Scientist: The target is a pentapeptide repeat-containing protein from Ruminococcus.

Target sequence: MWSGCSSLTFLRIECIIKWIRGCYDFPKKRGQAMDRAELIKLLEEYTQNEKMSDLTITDETISDMDFSSYYLGLTWFMGNQFDSCIFHTTRLTDTNFNCSVFRNCKFSENYILKADWNNVKFIYCSIVSIEAVRVSFLSIIMEDSEVKNSEFFSCYFNPVHKEGQEEGHLSKTVFRNCAFNNCSFEDCTFDSVEFIGCKFTNTDIDTTNPGVHFKDCEFKTVPYK

Starting minibinder: VTRKDLKFYLAYFKASLKQLRENGGKLDSATFTFDGEEYTEPSHFSESFLKYNISLFEKELAK

All structures and binding outcomes here are computed, not measured.

The first design is Ser46Ala + Ser48Thr + Tyr52Ser. The serines hydrogen-bond to the target's Lys114 backbone, Asp116 and Asp94, while Tyr52 bonds to its Arg12 and rests on Trp76. What happens?

Colleague: It comes out far behind the start in the prediction, with no reliable pose. Removing a hydroxyl and an aromatic ring together may weaken this patch, though no single swap can be blamed.

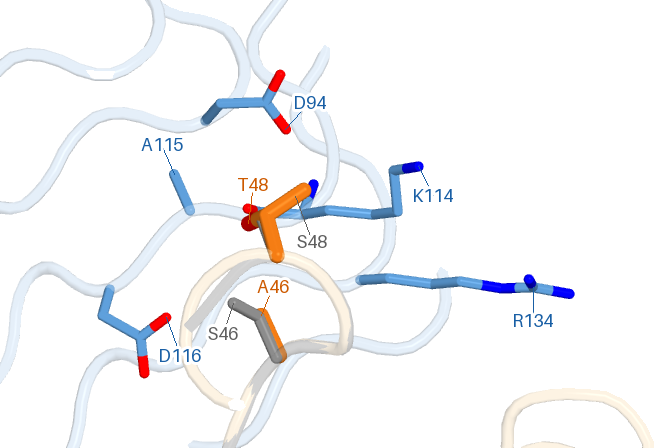
Ser46Ala + Ser48Thr near target Asp94, Lys114 and Asp116, with old side chains gray, new ones orange and target residues blue. Here and below, any dashes link polar atoms that lie close in one sampled model; a bond that most other predictions lack is treated as absent in the text.

Scientist: What about Phe13Trp + Lys26Met + Leu27Phe + Phe49Tyr? On the target, Phe13 touches Ile20, Lys26 pairs with Asp187, Leu27's backbone bonds to Tyr156, and Phe49 contacts Ile16, Trp19 and Asp116.

Colleague: The prediction puts it far behind the start, and its placement is uncertain. Methionine cannot keep the salt bridge, and the larger aromatics may crowd the interface.

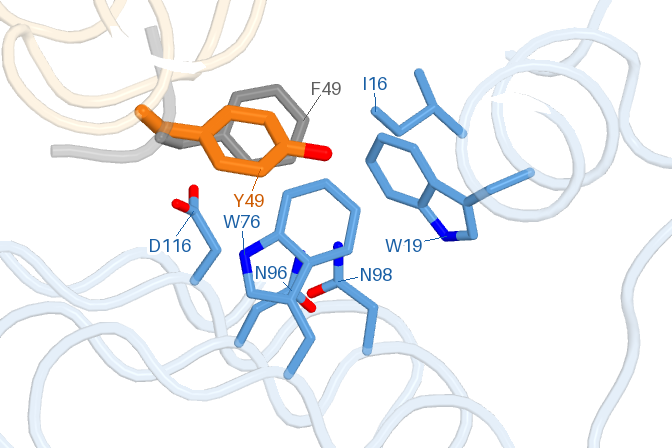
Phe49Tyr beside target Ile16, Trp19 and Asp116.

Scientist: Take Leu6Ala + Leu27Met + Asp28Thr + Tyr52Lys. Leu6 lies against target Ile13 and Asp28 grazes target Asn158, while Leu27 and Tyr52 make the bonds already described.

Colleague: This falls far behind in the prediction, without a clear binding mode. Shortening the binder's Leu6 plausibly sacrifices hydrophobic packing.

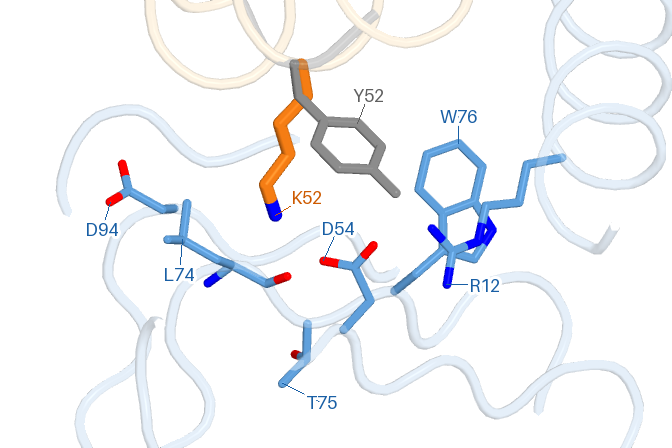
Tyr52Lys near target Arg12, Trp76 and Asp94.

Scientist: And Asp5Pro + Leu27Phe + Phe49His + Leu56Trp? Besides changing Leu27 and Phe49, it replaces Asp5, which pairs with target Arg21, and Leu56, which meets target Thr9, Arg12 and Ile13.

Colleague: Far behind the start, with no dependable predicted complex. Proline removes the charge and may distort the binder's first helix, while histidine makes a largely greasy contact more polar.

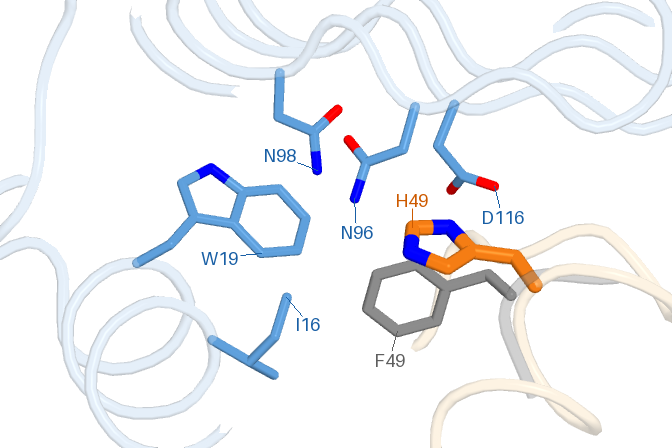
Phe49His beside target Ile16, Trp19 and Asp116.

Scientist: Next is Tyr9Arg + Asn53Asp + Lys63Thr. Tyr9 covers the target's Ile17 and Ile20 and bonds to its Arg21. Asn53 only brushes target Ile16 and Trp76, and Lys63 target Ser7.

Colleague: It lands far behind in the prediction and finds no settled position. An arginine facing target Arg21 could be repelled, so the starting sequence remains the best design so far.

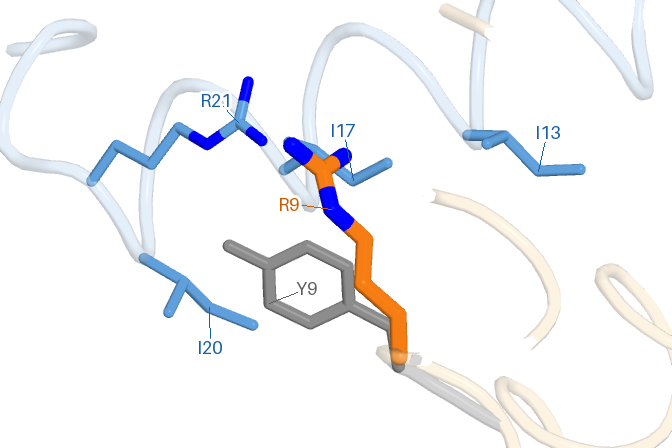
Tyr9Arg near target Ile17, Ile20 and Arg21.

Scientist: How about Val1Ala + Leu27Gly + Tyr52Arg + Leu56Ile? Val1 sits against target Phe10, Glu14 and Ile17. The others touch target Tyr156, Arg12, Trp76, Thr9 and Ile13, as before.

Colleague: It comes out far ahead in the prediction, and all four swaps carry forward. The binder shifts its pose. Ala1 touches target Glu14 and bonds to it through the backbone, Arg52 forms a salt bridge with target Asp116, and Ile56 packs against target Ile13 and Trp76. Gly27 has no lasting contact.

Elsewhere, the binder's Tyr9 leaves target Ile20 and gains a hydrogen bond to Glu163, while its Lys26 loses some contact with target Asp187. Smaller residues at the terminus and in the loop may allow a better seating, but the credit belongs to the set.

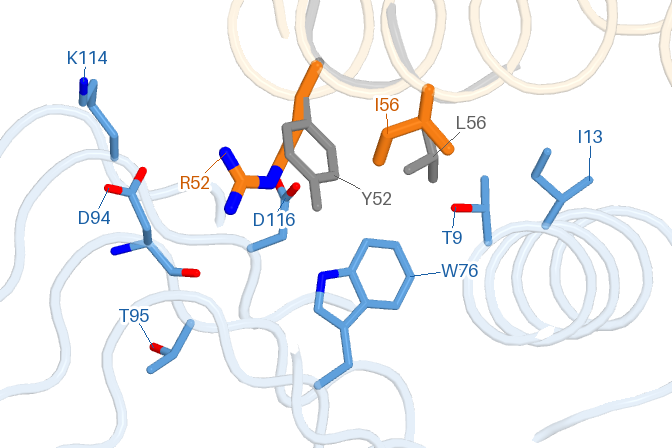
Tyr52Arg + Leu56Ile near target Ile13, Trp76 and Asp116.

Scientist: From that design, consider Phe13Tyr + Phe49Leu + Lys63Met. Phe13 still touches target Ile20, Phe49 now meets target Trp19 and Leu138, and Lys63 rests on target Ser6.

Colleague: The prediction leaves it far behind the best design so far, with its pose unresolved. Leucine is hydrophobic, but may not replace a flat ring against target Trp19.

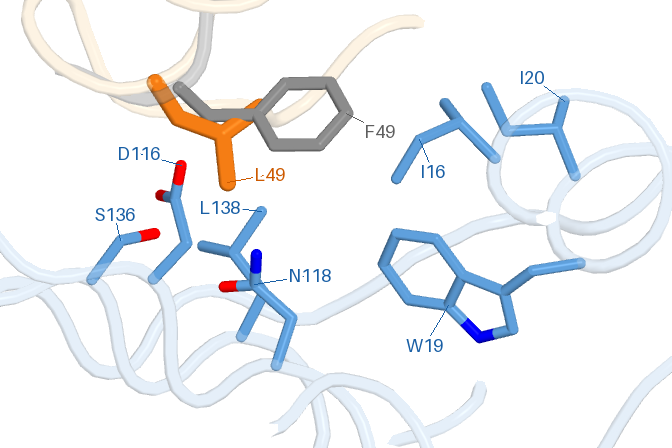
Phe49Leu beside target Trp19 and Leu138.

Scientist: What of Leu6Gln + Tyr9Phe + His44Asn + Ser48Asp? Leu6 contacts target Ile13, and Tyr9 bonds to target Arg21 and Glu163. His44 touches target Pro159 and bonds through its backbone to Asn158, while Ser48 skims target Arg134 and Tyr156.

Colleague: It trails far behind in the prediction, lacking a trustworthy pose. Phenylalanine has no hydroxyl for hydrogen bonding, and glutamine puts a polar group against target Ile13. Either could hurt.

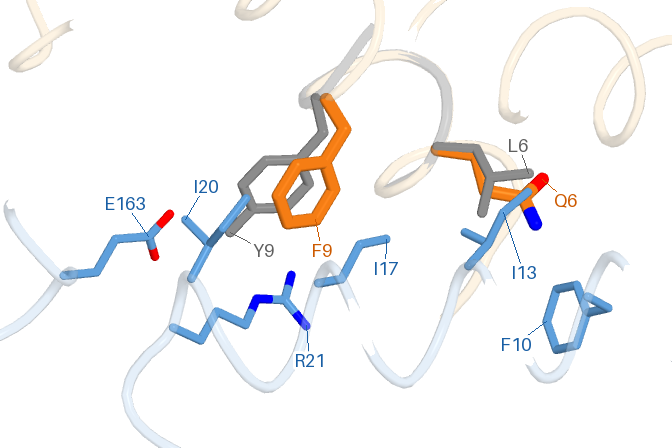
Tyr9Phe + Leu6Gln near target Ile13, Arg21 and Glu163.

Scientist: Then Ala1Arg + Phe49Met + Ile56Val? Ala1 holds target Glu14, Phe49 lies on target Trp19 and Leu138, and Ile56 on target Ile13 and Trp76.

Colleague: That is predicted to finish far behind, with no definite placement. Flexible methionine and shorter valine may fill their hydrophobic sites less well.

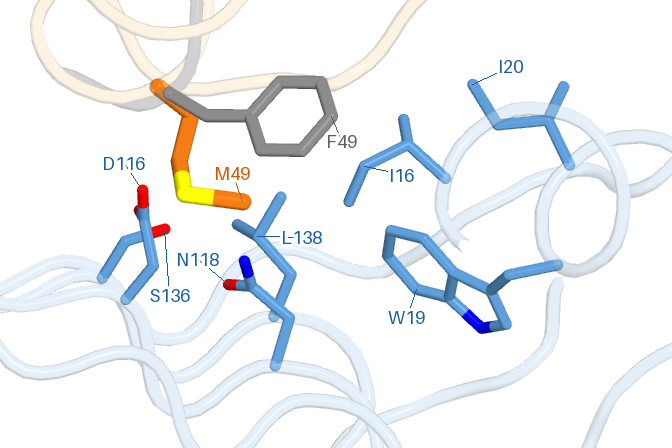
Phe49Met beside target Trp19 and Leu138.

Scientist: Now Asp5Pro + Leu6Phe + Phe49His + Lys63Arg. The old residues contact the target's Arg21, Ile13, Trp19 with Leu138, and Ser6, respectively.

Colleague: Far behind in the prediction, and the complex is poorly defined. Asp5Pro and Phe49His appeared together in an earlier losing design, which makes them suspects without separating their effects.

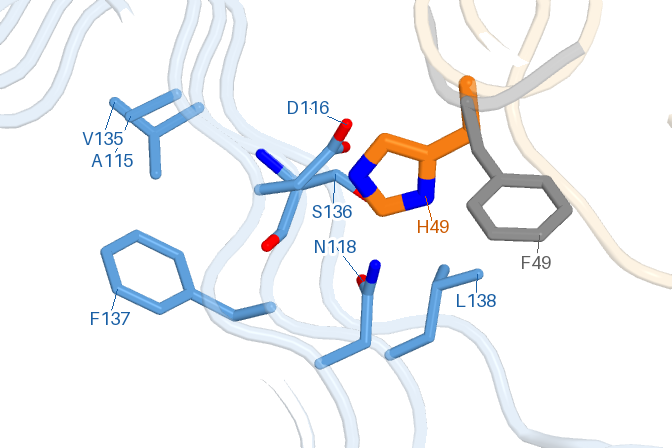
Phe49His near target Asp116, Ser136 and Leu138.

Scientist: How does Asp5Glu + Phe45Leu + Glu60Asp fare? Asp5 pairs with target Arg21, Phe45 packs against target Ile20 and Val160, and Glu60 against target Thr9 and Ile13.

Colleague: It drops far behind in the prediction, with no convincing pose. Each swap preserves charge or hydrophobicity, so side-chain length and shape probably matter at one or more of these sites.

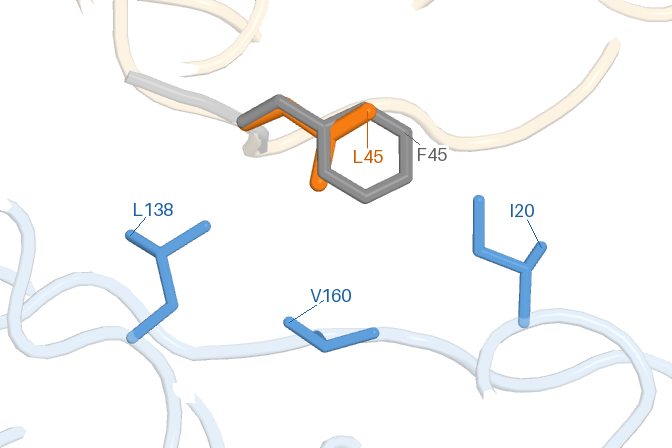
Phe45Leu near target Ile20, Leu138 and Val160.

Scientist: And Arg52Ala + Ile56Leu + Lys63Arg? Arg52 has the salt bridge to target Asp116, Ile56 contacts target Ile13 and Trp76, and Lys63 touches target Ser6.

Colleague: This comes out ahead in the prediction and becomes the best design so far, with all three swaps kept. Ala52 hardly reaches target Asp116. The restored Leu56 contacts target Thr9 as well as Ile13 and Trp76, although the binder's Glu60 loses that Thr9 contact. Arg63 hydrogen-bonds to target Ser7.

The salt bridge appears dispensable here, and leucine's shape or the new bond may supply the gain. Lys63Arg also featured in a losing design, so it guarantees nothing alone.

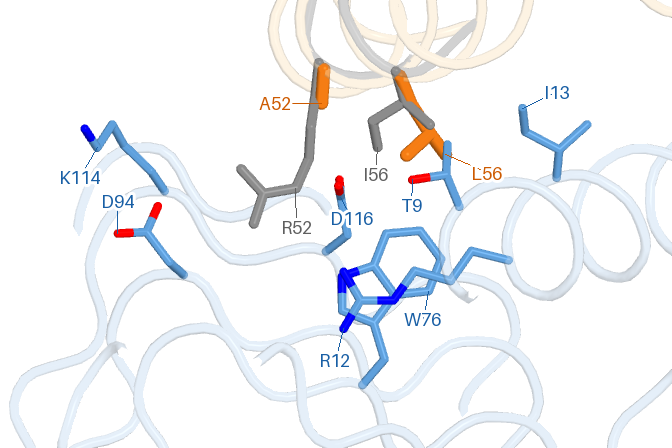
Ile56Leu + Arg52Ala near target Thr9, Ile13, Trp76 and Asp116.

Scientist: Building on that, take Ala1Ser + His44Gln + Phe49Arg + Phe57Leu. Ala1 bonds to target Glu14, and His44 contacts target Asn158, Pro159 and Leu170. Phe49 meets target Ile16, Trp19 and Leu138, and Phe57 target Ile13, Ile16 and Ile17.

Colleague: The prediction places it far behind, with no reliable arrangement. Three rings disappear and a charge enters a hydrophobic site, which likely disrupts the central packing.

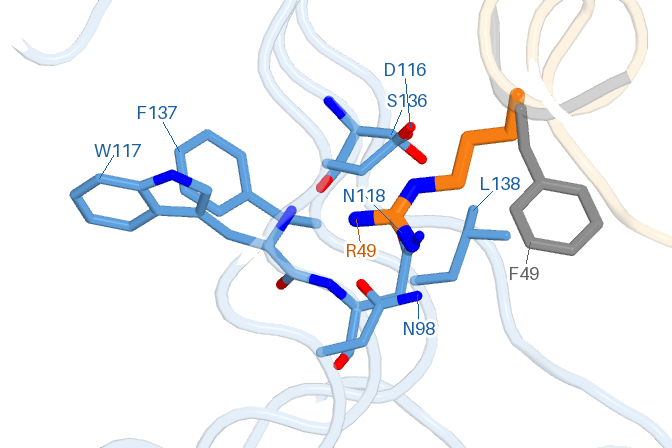
Phe49Arg near target Asp116, Asn118 and Leu138.

Scientist: What about Leu6Met + Tyr9His + Glu47Phe + Ser48Gly? Leu6 touches target Ile13, and Tyr9 spans target Ile17, Arg21 and Glu163. Ser48 rests on target Tyr156, which Glu47 just grazes.

Colleague: It ends up far behind in the prediction, its pose in doubt. Histidine may be too short to reproduce tyrosine's bonds, and glycine could loosen the binder's second helix.

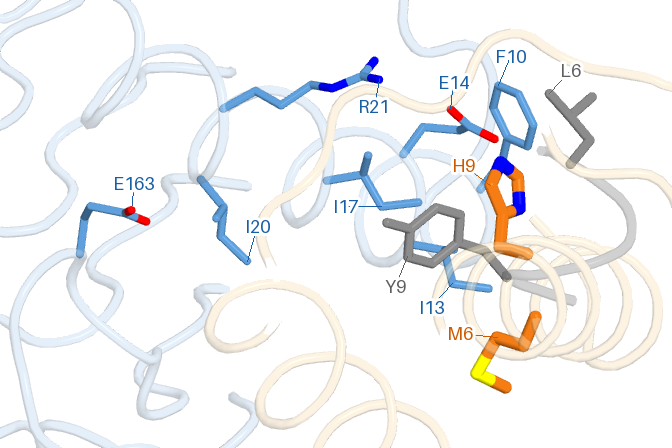
Tyr9His + Leu6Met near target Ile13, Ile17, Arg21 and Glu163.

Scientist: Consider Ala1Lys + His44Leu + Leu56Tyr. Ala1 bonds to target Glu14, His44 lies by target Pro159 and Leu170, and Leu56 among target Thr9, Ile13 and Trp76.

Colleague: Far behind the best design so far, with no clear predicted pose. Tyrosine may be too bulky for a site where the leading designs have leucine or isoleucine.

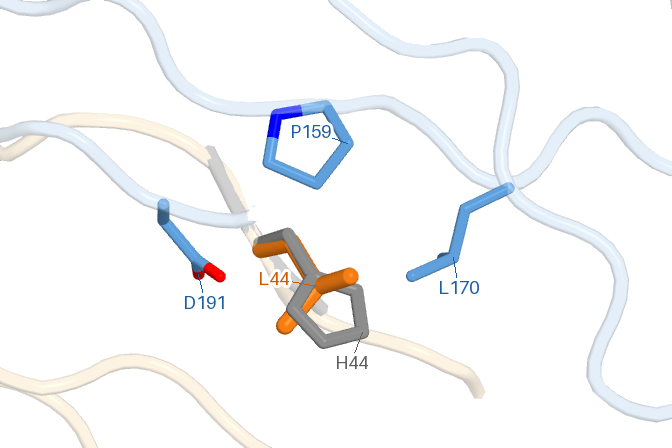
His44Leu near target Pro159, Leu170 and Asp191.

Scientist: And Asp5Glu + Tyr9Arg + Leu56His + Glu60Met? Asp5 and Tyr9 both engage target Arg21, and Leu56 touches target Ile13 and Trp76. Glu60 bonds to target Ser7 and lies against Phe10 and Ile13.

Colleague: This falls far behind in the prediction and has no firm placement. Arginine again faces a like charge, and methionine gives up the carboxylate, either of which could contribute.

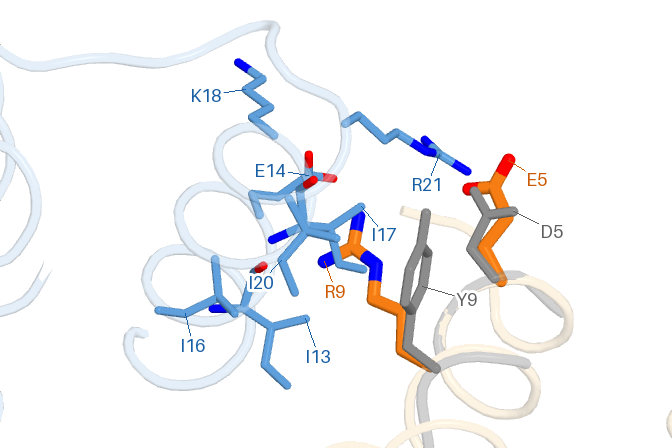
Tyr9Arg + Asp5Glu near target Ile17, Ile20 and Arg21.

Scientist: How about Ala1Ile + Glu47Val + Asn53Thr + Lys59Arg? Ala1 has its backbone bond to target Glu14. The others only skim target Tyr156, Ile16 and Thr9, respectively.

Colleague: It comes out far behind in the prediction, without a credible pose. Such light contacts don't explain that. Valine and threonine are poor helix formers, so the binder's second helix might suffer.

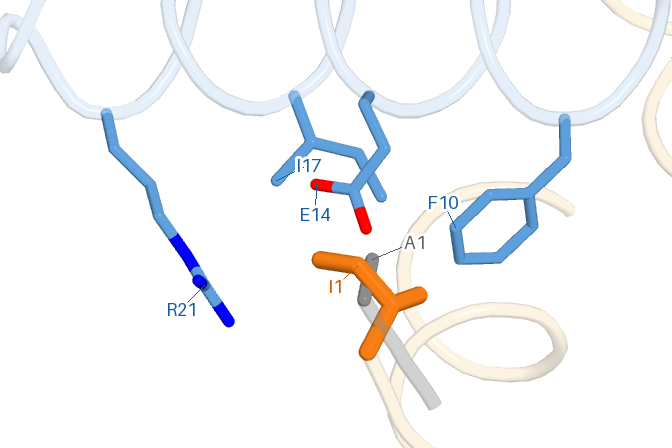
Ala1Ile near target Phe10, Glu14 and Ile17.

Scientist: Then there is His44Leu + Ser46His + Leu56Glu + Phe57Tyr. His44 contacts target Asn158, Pro159 and Leu170, and Ser46 bonds to target Ser136 and touches Tyr156. Leu56 and Phe57 share target Ile13.

Colleague: The prediction has it far behind, with the binding mode undetermined. Glutamate and tyrosine bring polar groups onto a hydrophobic surface, and histidine may not fit where serine sits.

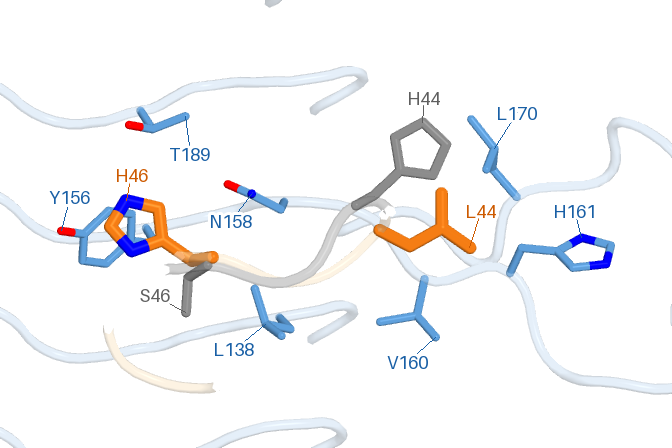
Ser46His + His44Leu near target Tyr156, Asn158 and Leu170.

Scientist: Which design is best overall?

Colleague: The one carrying Val1Ala + Leu27Gly + Tyr52Ala + Lys63Arg relative to the start, with Leu56 restored. It comes out far ahead of the start in the prediction, and its modelled interface is confident.

Final sequence: ATRKDLKFYLAYFKASLKQLRENGGKGDSATFTFDGEEYTEPSHFSESFLKANISLFEKELAR

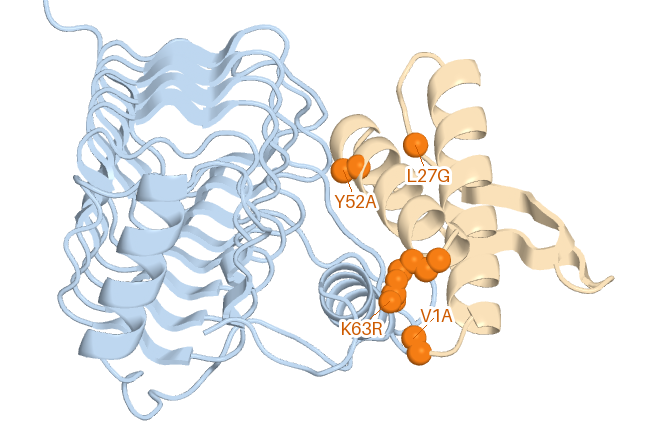
The final complex, with the target pale blue, the binder pale orange and side chains that differ from the start as orange spheres.

Scientist: So what does this target want from a binder?

Colleague: The predictions favor hydrophobic cover for the target's helical Ile13, Ile16, Ile17, Trp19 and Ile20. The binder supplies it with Leu6, phenylalanines at 13, 45, 49 and 57, and a medium-sized aliphatic residue at 56, where leucine also reaches target Trp76.

Around that core, they favor polar partners: Asp5 for target Arg21, Tyr9 for target Arg21 and Glu163, Ser46 for target Ser136, and Glu60 and Arg63 for target Ser7. The binder's His44 sits against the target loop at Asn158 and Pro159. Small residues are accommodated at binder positions 1, 27 and 52, with no salt bridge needed at 52.

The predictions argue against replacing the binder's Phe49 or Tyr9, putting charged or bulky residues at 56, and introducing proline into its first helix. Since every design combines swaps, these are patterns across designs, and each position's own contribution remains an inference.